Q: The target is archaeal 50S ribosomal protein L6.

Target sequence: MKEEIKKEMELPEGVSATLEGNILIIKGKKGENKRNFVYPGLKIEIVGNKIVMGFMKSTKREKKVISTYEAHINNMIKGVTEPFVYKMKICSGHFPMNVSVNGKKVIVKNFLGEKCPREANLIEGADVKINGTEILITSCSKENAGQTAARIEKLCNIKNKDIRIFQDGIYITEKPKIVFK

Starting minibinder: GEERRIREYIDMFEVWFMRYYRKYGSEGTDEYLERFKDLIRRKFSGEARERAIRLAEEAFRELMRWFRENQ

Predicted starting complex, target first:
Amino acid sequence: MKEEIKKEMELPEGVSATLEGNILIIKGKKGENKRNFVYPGLKIEIVGNKIVMGFMKSTKREKKVISTYEAHINNMIKGVTEPFVYKMKICSGHFPMNVSVNGKKVIVKNFLGEKCPREANLIEGADVKINGTEILITSCSKENAGQTAARIEKLCNIKNKDIRIFQDGIYITEKPKIVFK
Amino acid sequence: GEERRIREYIDMFEVWFMRYYRKYGSEGTDEYLERFKDLIRRKFSGEARERAIRLAEEAFRELMRWFRENQ
């Protein structure tokens, strides 16, 4: 049996939403998020302070899609008021690596003593700050922040990795926050 | 200074150890700590070496306690 399914997502104070075709634009105090939501039969509209999304007739597939899209929209709403943060740590036991940001690129020099720098393009919309051996990545978009962290981590990939040894690299810092004082 | 350098190595140990533990659990953790102490012995001497080893052992104990409490 196919039934109508709807999801409603309330916009907090200070957050607005507009639609330009299939592109949902969410704006808040810390910036904006844009995302294209396209799926056959999907309807999205903005009613007052709510984003309303649904299917007139739903199967299991549509129910999965609407749940996924709801999560994306909620992250977009959160990100424009409370941006997503990833922290990374530069770990080098032998050759001090130099990590810098040059415009839209991250550059790693002296990785394992290599003479040729390693480079990666950053994702627009994510801010990268380097302070000593710590890297702070912020973005209104959870996806952009996460992809930026992943690109930086992969920059130091080597063949035949063995985490049983102390591999130089740039790693996403684990939660929890451990304080040793 | 050398104090800052010691802290940087302990911070790196924490990152490396958490990655190790996530994959292997408690298996081989004593040997892992000993390998890190060998790294410290190569990078530090005198009183700085002794303090770095003591701090590594403290970090190890704290991390092991944390993993036990959060399983």

A: All structures and outcomes here come from computational prediction, not measurement.

Q: What does the first step, M12W+R22N, do?

A: The binder's Met12 rests against target Cys91 and Ser92, and its Arg22 forms a salt bridge with target Glu174. The variant is predicted to bind worse than the start. It has no reliable modelled placement, so crowding by tryptophan and a lost charge pair are only possible explanations.

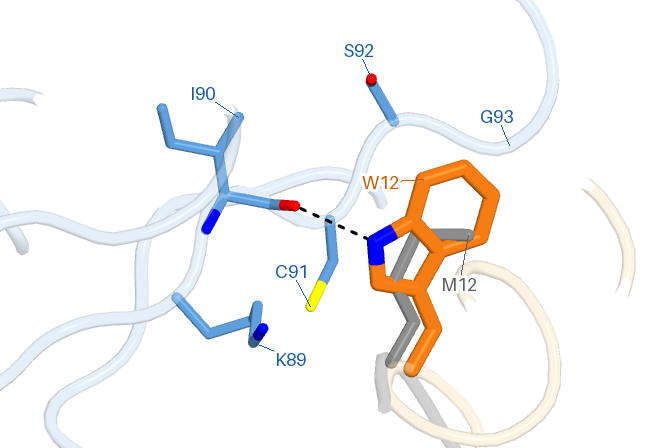
M12W, with the old side chain gray, the new one orange, and target Lys89 through Gly93 blue. Here and below, any dashes link polar atoms that lie close in one sampled model; the text follows the consensus of the predictions, so the two can differ.

Q: What about Y9H+V15N?

A: On the binder's first helix, Tyr9 hydrogen-bonds to the backbone of target Gly93, while Val15 nestles against target Lys89, Cys91 and Tyr171. Predicted binding is far worse, and the new contacts are uncertain. Polar asparagine may suit valine's packing site poorly, though either substitution could be responsible.

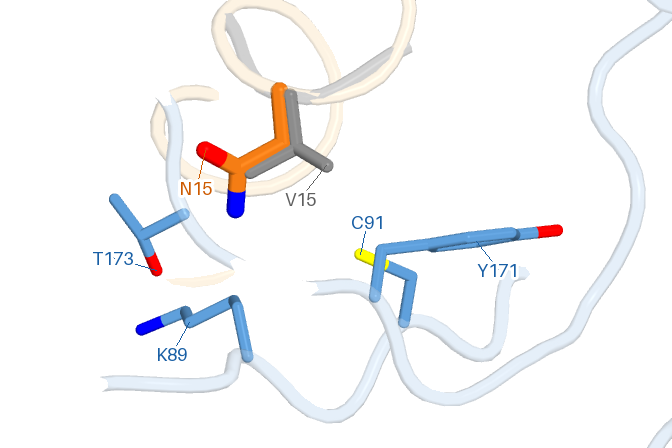
V15N laid onto the earlier design's pose, beside target Lys89, Cys91, Tyr171 and Thr173.

Q: And F36Q+E62A?

A: Phe36, on the binder's second helix, touches target Phe166; Glu62, on its third, makes no lasting contact. This pair is predicted to bind far worse. No dependable arrangement emerges, but losing the aromatic contact is a plausible cause.

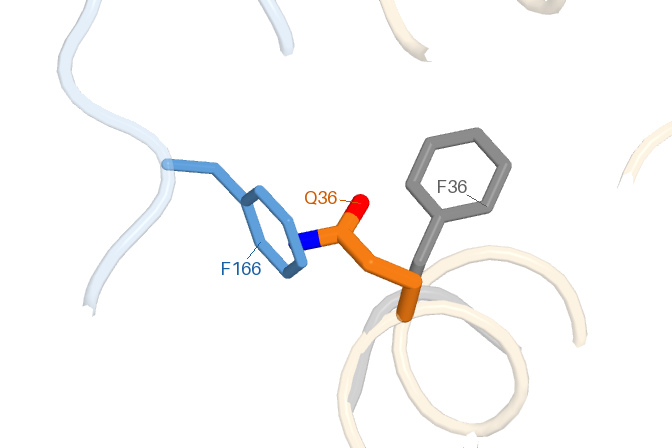
F36Q laid onto the earlier design's pose, near target Phe166.

Q: How does Y9L+R35W fare?

A: Binder Tyr9 bonds to the backbone of target Gly93. Binder Arg35 bonds to that of target Arg164 and leans on Phe166. The prediction is much worse binding, with the geometry unresolved. Leucine cannot supply tyrosine's hydrogen bond, and rigid tryptophan may not reach where arginine does.

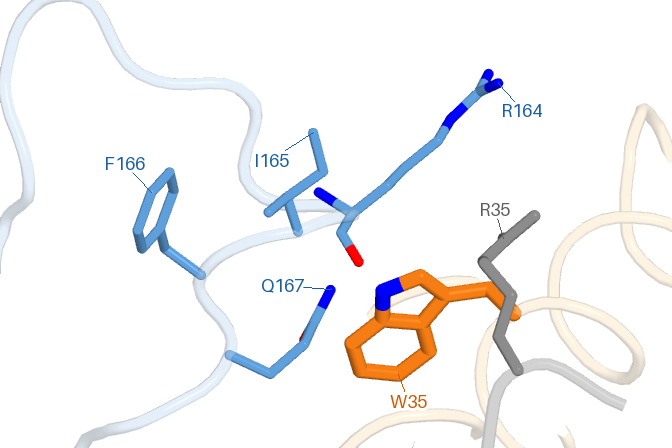
R35W beside target Arg164, Ile165, Phe166 and Gln167.

Q: What happens with M12V+M18Y?

A: Binder Met12 meets target Cys91 and Ser92, and binder Met18 meets target Glu174. The design is expected to bind worse, and cannot be placed with confidence. Both larger and smaller replacements for Met12 accompany losses, perhaps reflecting methionine's flexible fit, but neither is tested alone.

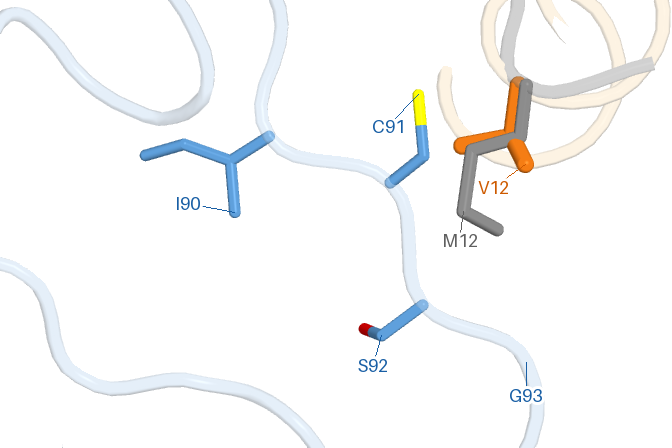
M12V beside target Ile90, Cys91, Ser92 and Gly93.

Q: And E14K+F36P?

A: Binder Glu14 has no stable target partner, whereas Phe36 lies against the target's Phe166. Modelled binding is far worse than at the start. There is no trustworthy complex to inspect, but proline removes the aromatic ring and probably disturbs the second helix.

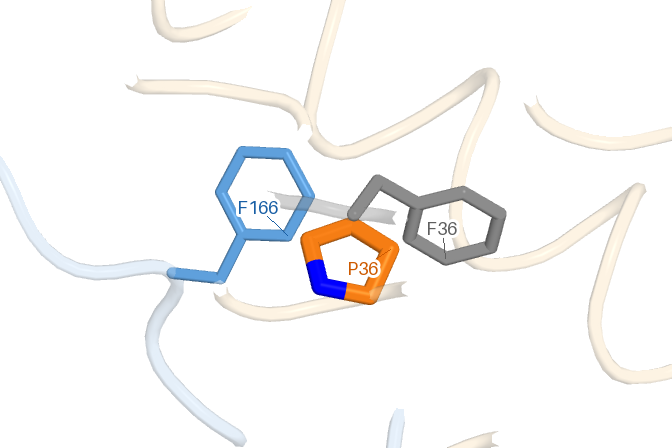
F36P near target Phe166.

Q: What does G1S+M18K+G28E change?

A: Both binder glycines sit in loops without steady target contacts; Met18 touches the target's Glu174. This design is predicted to bind better and becomes the incumbent, the base for further substitutions.

None of the new residues holds onto the target. Elsewhere, binder Tyr9 and Met12 settle against target Gly93, and binder Leu39 against target Phe166, while binder Arg22 loses its salt bridge. A small shift in seating may explain the gain, which cannot be assigned to one substitution.

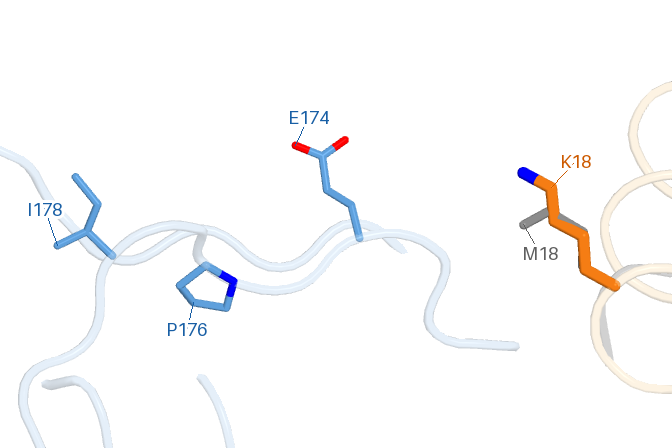
M18K with target Glu174, Pro176 and Ile178.

Q: How does Y32M+R35Y compare with that incumbent?

A: Binder Tyr32 and Arg35 both engage target Arg164 and Phe166, with Arg35 supplying the hydrogen bond to the target backbone. The pair is predicted to bind worse. Binder Met32 now touches target Ile165 and Phe166, and Tyr35 keeps only the Phe166 contact. Target Gly93 gains binder Leu39 but loses Tyr9 and Met12. The missing backbone hydrogen bonds may outweigh the new packing.

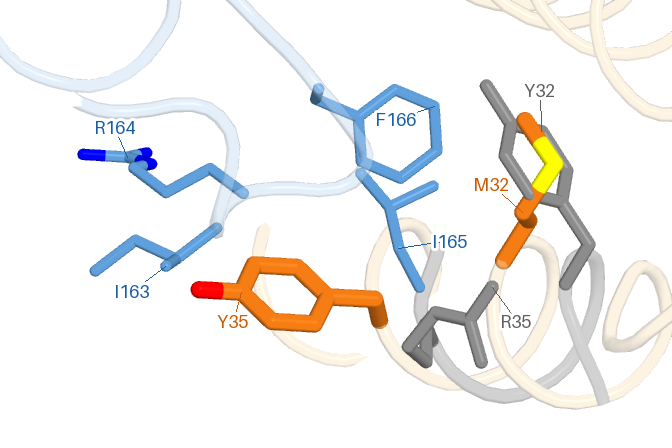
Y32M+R35Y beside target Ile163 through Phe166.

Q: What about F36Y+R42E?

A: Binder Phe36 contacts target Phe166, and binder Arg42 has no regular partner. Predicted binding is better, making this the incumbent. Binder Tyr36 preserves the ring contact, which glutamine and proline presumably could not. Binder Trp16 also reaches target Ser92, although binder Tyr9 and Met12 let go of target Gly93. These contacts do not clearly explain the improvement.

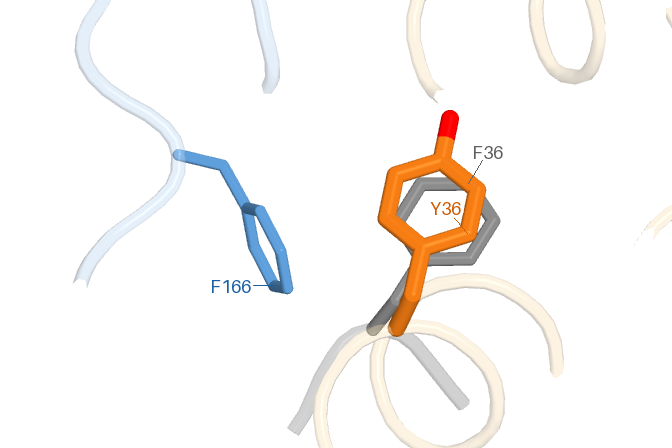
F36Y near target Phe166.

Q: And Y24H+K43Q?

A: Binder Tyr24 lies against target Ile163 and Arg164, while binder Lys43 hydrogen-bonds to target His94. This step is predicted to bind worse. Neither replacement keeps a steady contact, suggesting that the shorter side chains fail to reach these target loops.

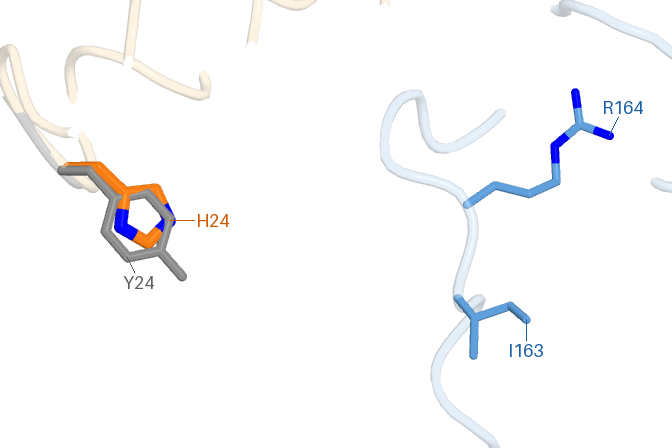
Y24H beside target Ile163 and Arg164.

Q: What comes of Y24F+E27D?

A: Binder Tyr24 again starts against target Ile163 and Arg164; Glu27, in a binder loop, has no consistent contact. Predicted binding is about the same, so the incumbent stays. Phe24 keeps both contacts and Asp27 adds none, which suggests that the six-membered ring matters more than its hydroxyl.

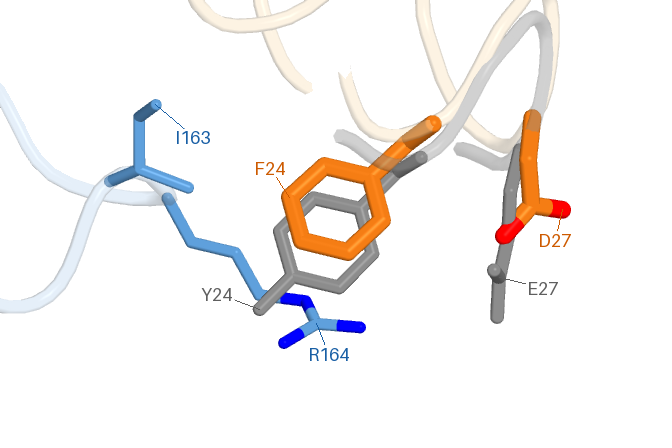
Y24F+E27D with target Ile163 and Arg164.

Q: How about W16L+Y32Q?

A: Binder Trp16 touches target Cys91, Ser92, Phe166 and Gln167, and hydrogen-bonds to the Gln167 backbone. Binder Tyr32 rests on target Arg164 and Phe166. The variant is predicted to bind better and takes over as incumbent.

Leu16 fits against the target's Cys91, Gln167 and Tyr171, while Gln32 hydrogen-bonds to the target's Gln167 and Arg164 backbone. Binder Val15, Arg35 and Leu39 gain contacts with target Thr173, Ile165 and Gly93, respectively. Binder Asp11 loses its salt bridge to target Lys89, and binder Lys23 leaves target Ile163. Smaller side chains may let the helices seat more snugly, though the two substitutions' effects cannot be separated.

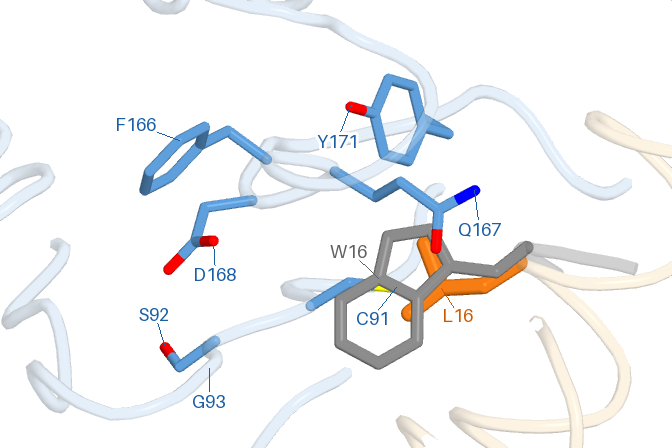
W16L among target residues including Cys91, Phe166, Gln167 and Tyr171.

Q: What does R19K+E28H do?

A: Binder Arg19 lies against target Tyr171, and binder Glu28 only grazes target Arg164. The result is far worse predicted binding. Lys19 still meets Tyr171 and His28 has no stable contact, so the contacts leave the size of the drop unexplained. Arginine's flat charged group might suit the ring better, or histidine might be unfavorable in the loop.

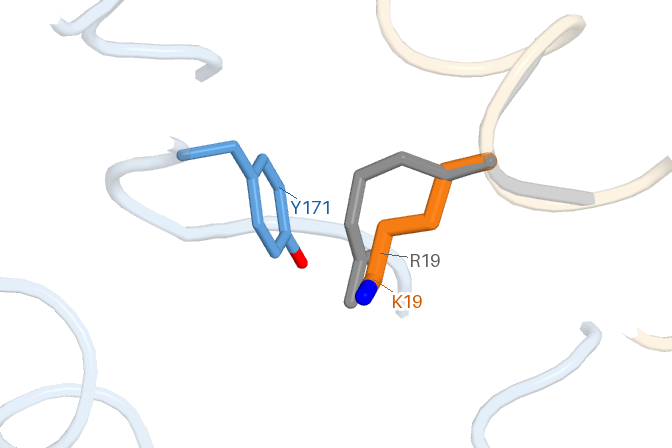
R19K beside target Tyr171.

Q: And D11E+E28G?

A: Binder Asp11 and Glu28 merely brush target Lys89 and Arg164, respectively. Expected binding is essentially unchanged, and the incumbent remains. Glu11 forms a salt bridge with Lys89, Gly28 makes no steady contact, and binder Glu27 loses the bridge it has to target Arg164 in the incumbent. These effects may cancel. Removing Glu28 looks tolerable, pointing to Lys19 or the added histidine in the previous step.

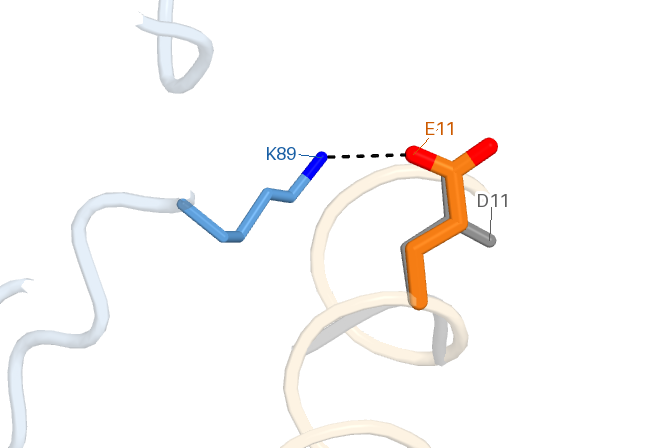
D11E beside target Lys89.

Q: What about D11E+Y36F?

A: Binder Asp11 hardly reaches target Lys89, and in this incumbent Tyr36 no longer touches the target consistently. The variant is predicted to bind about as well and is not kept. Glu11 bridges to Lys89 again, and binder Phe13, Leu16, Phe17 and Phe36 gather around target Phe166. However, binder Leu16 and Gln32 lose their contacts with target Gln167, possibly offsetting those gains.

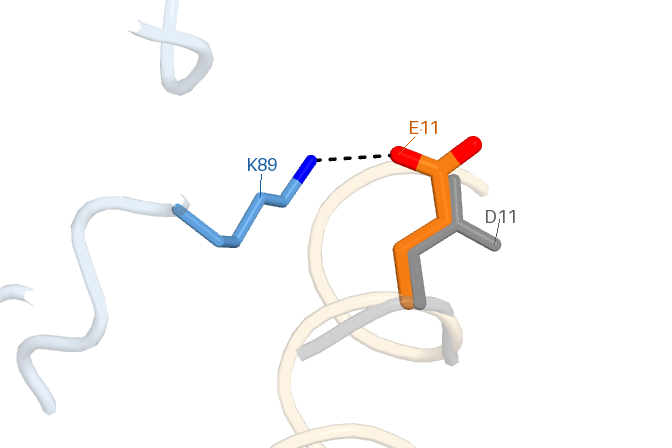
D11E with target Lys89.

Q: Which design is best overall?

A: It is the incumbent carrying G1S+W16L+M18K+G28E+Y32Q+F36Y+R42E. It is predicted to bind far better than the start, with a confidently modelled interface.

Final sequence: SEERRIREYIDMFEVLFKRYYRKYGSEETDEQLERYKDLIREKFSGEARERAIRLAEEAFRELMRWFRENQ

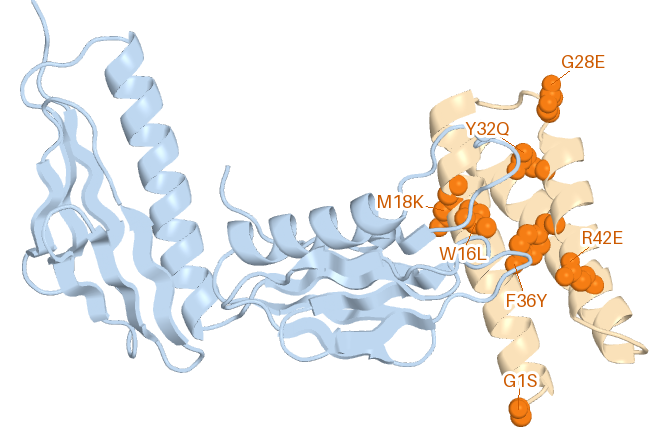
The final complex, with the target pale blue, the binder pale orange, and side chains that differ from the start as orange spheres.

Q: What does this target want from a binder?

A: The predictions favor moderately sized nonpolar side chains, binder Met12, Val15 and Leu16, on the target strands around Cys91, with binder Arg19 against target Tyr171.

Along the target loop from Arg164 to Gln167, they favor a mixture on the binder: rings at Tyr20 and Tyr24 (or Phe24), a salt bridge from Glu27, hydrogen bonds from Gln32, and packing from Arg35. At the other loop, binder Leu39 meets target Gly93, and the long polar side chains of binder Glu42 and Lys43 hydrogen-bond to target His94. Binder position 36 does best as phenylalanine or tyrosine, even without a steady target contact.

With the caution that every substitution comes with others, the predictions disfavor glutamine or proline at binder position 36, asparagine at 15, histidine at 24, glutamine at 43, aromatics at 35, and the tested replacements for Tyr9, Met12 and Arg19. An added salt bridge to target Lys89 brings no net predicted gain in either pairing.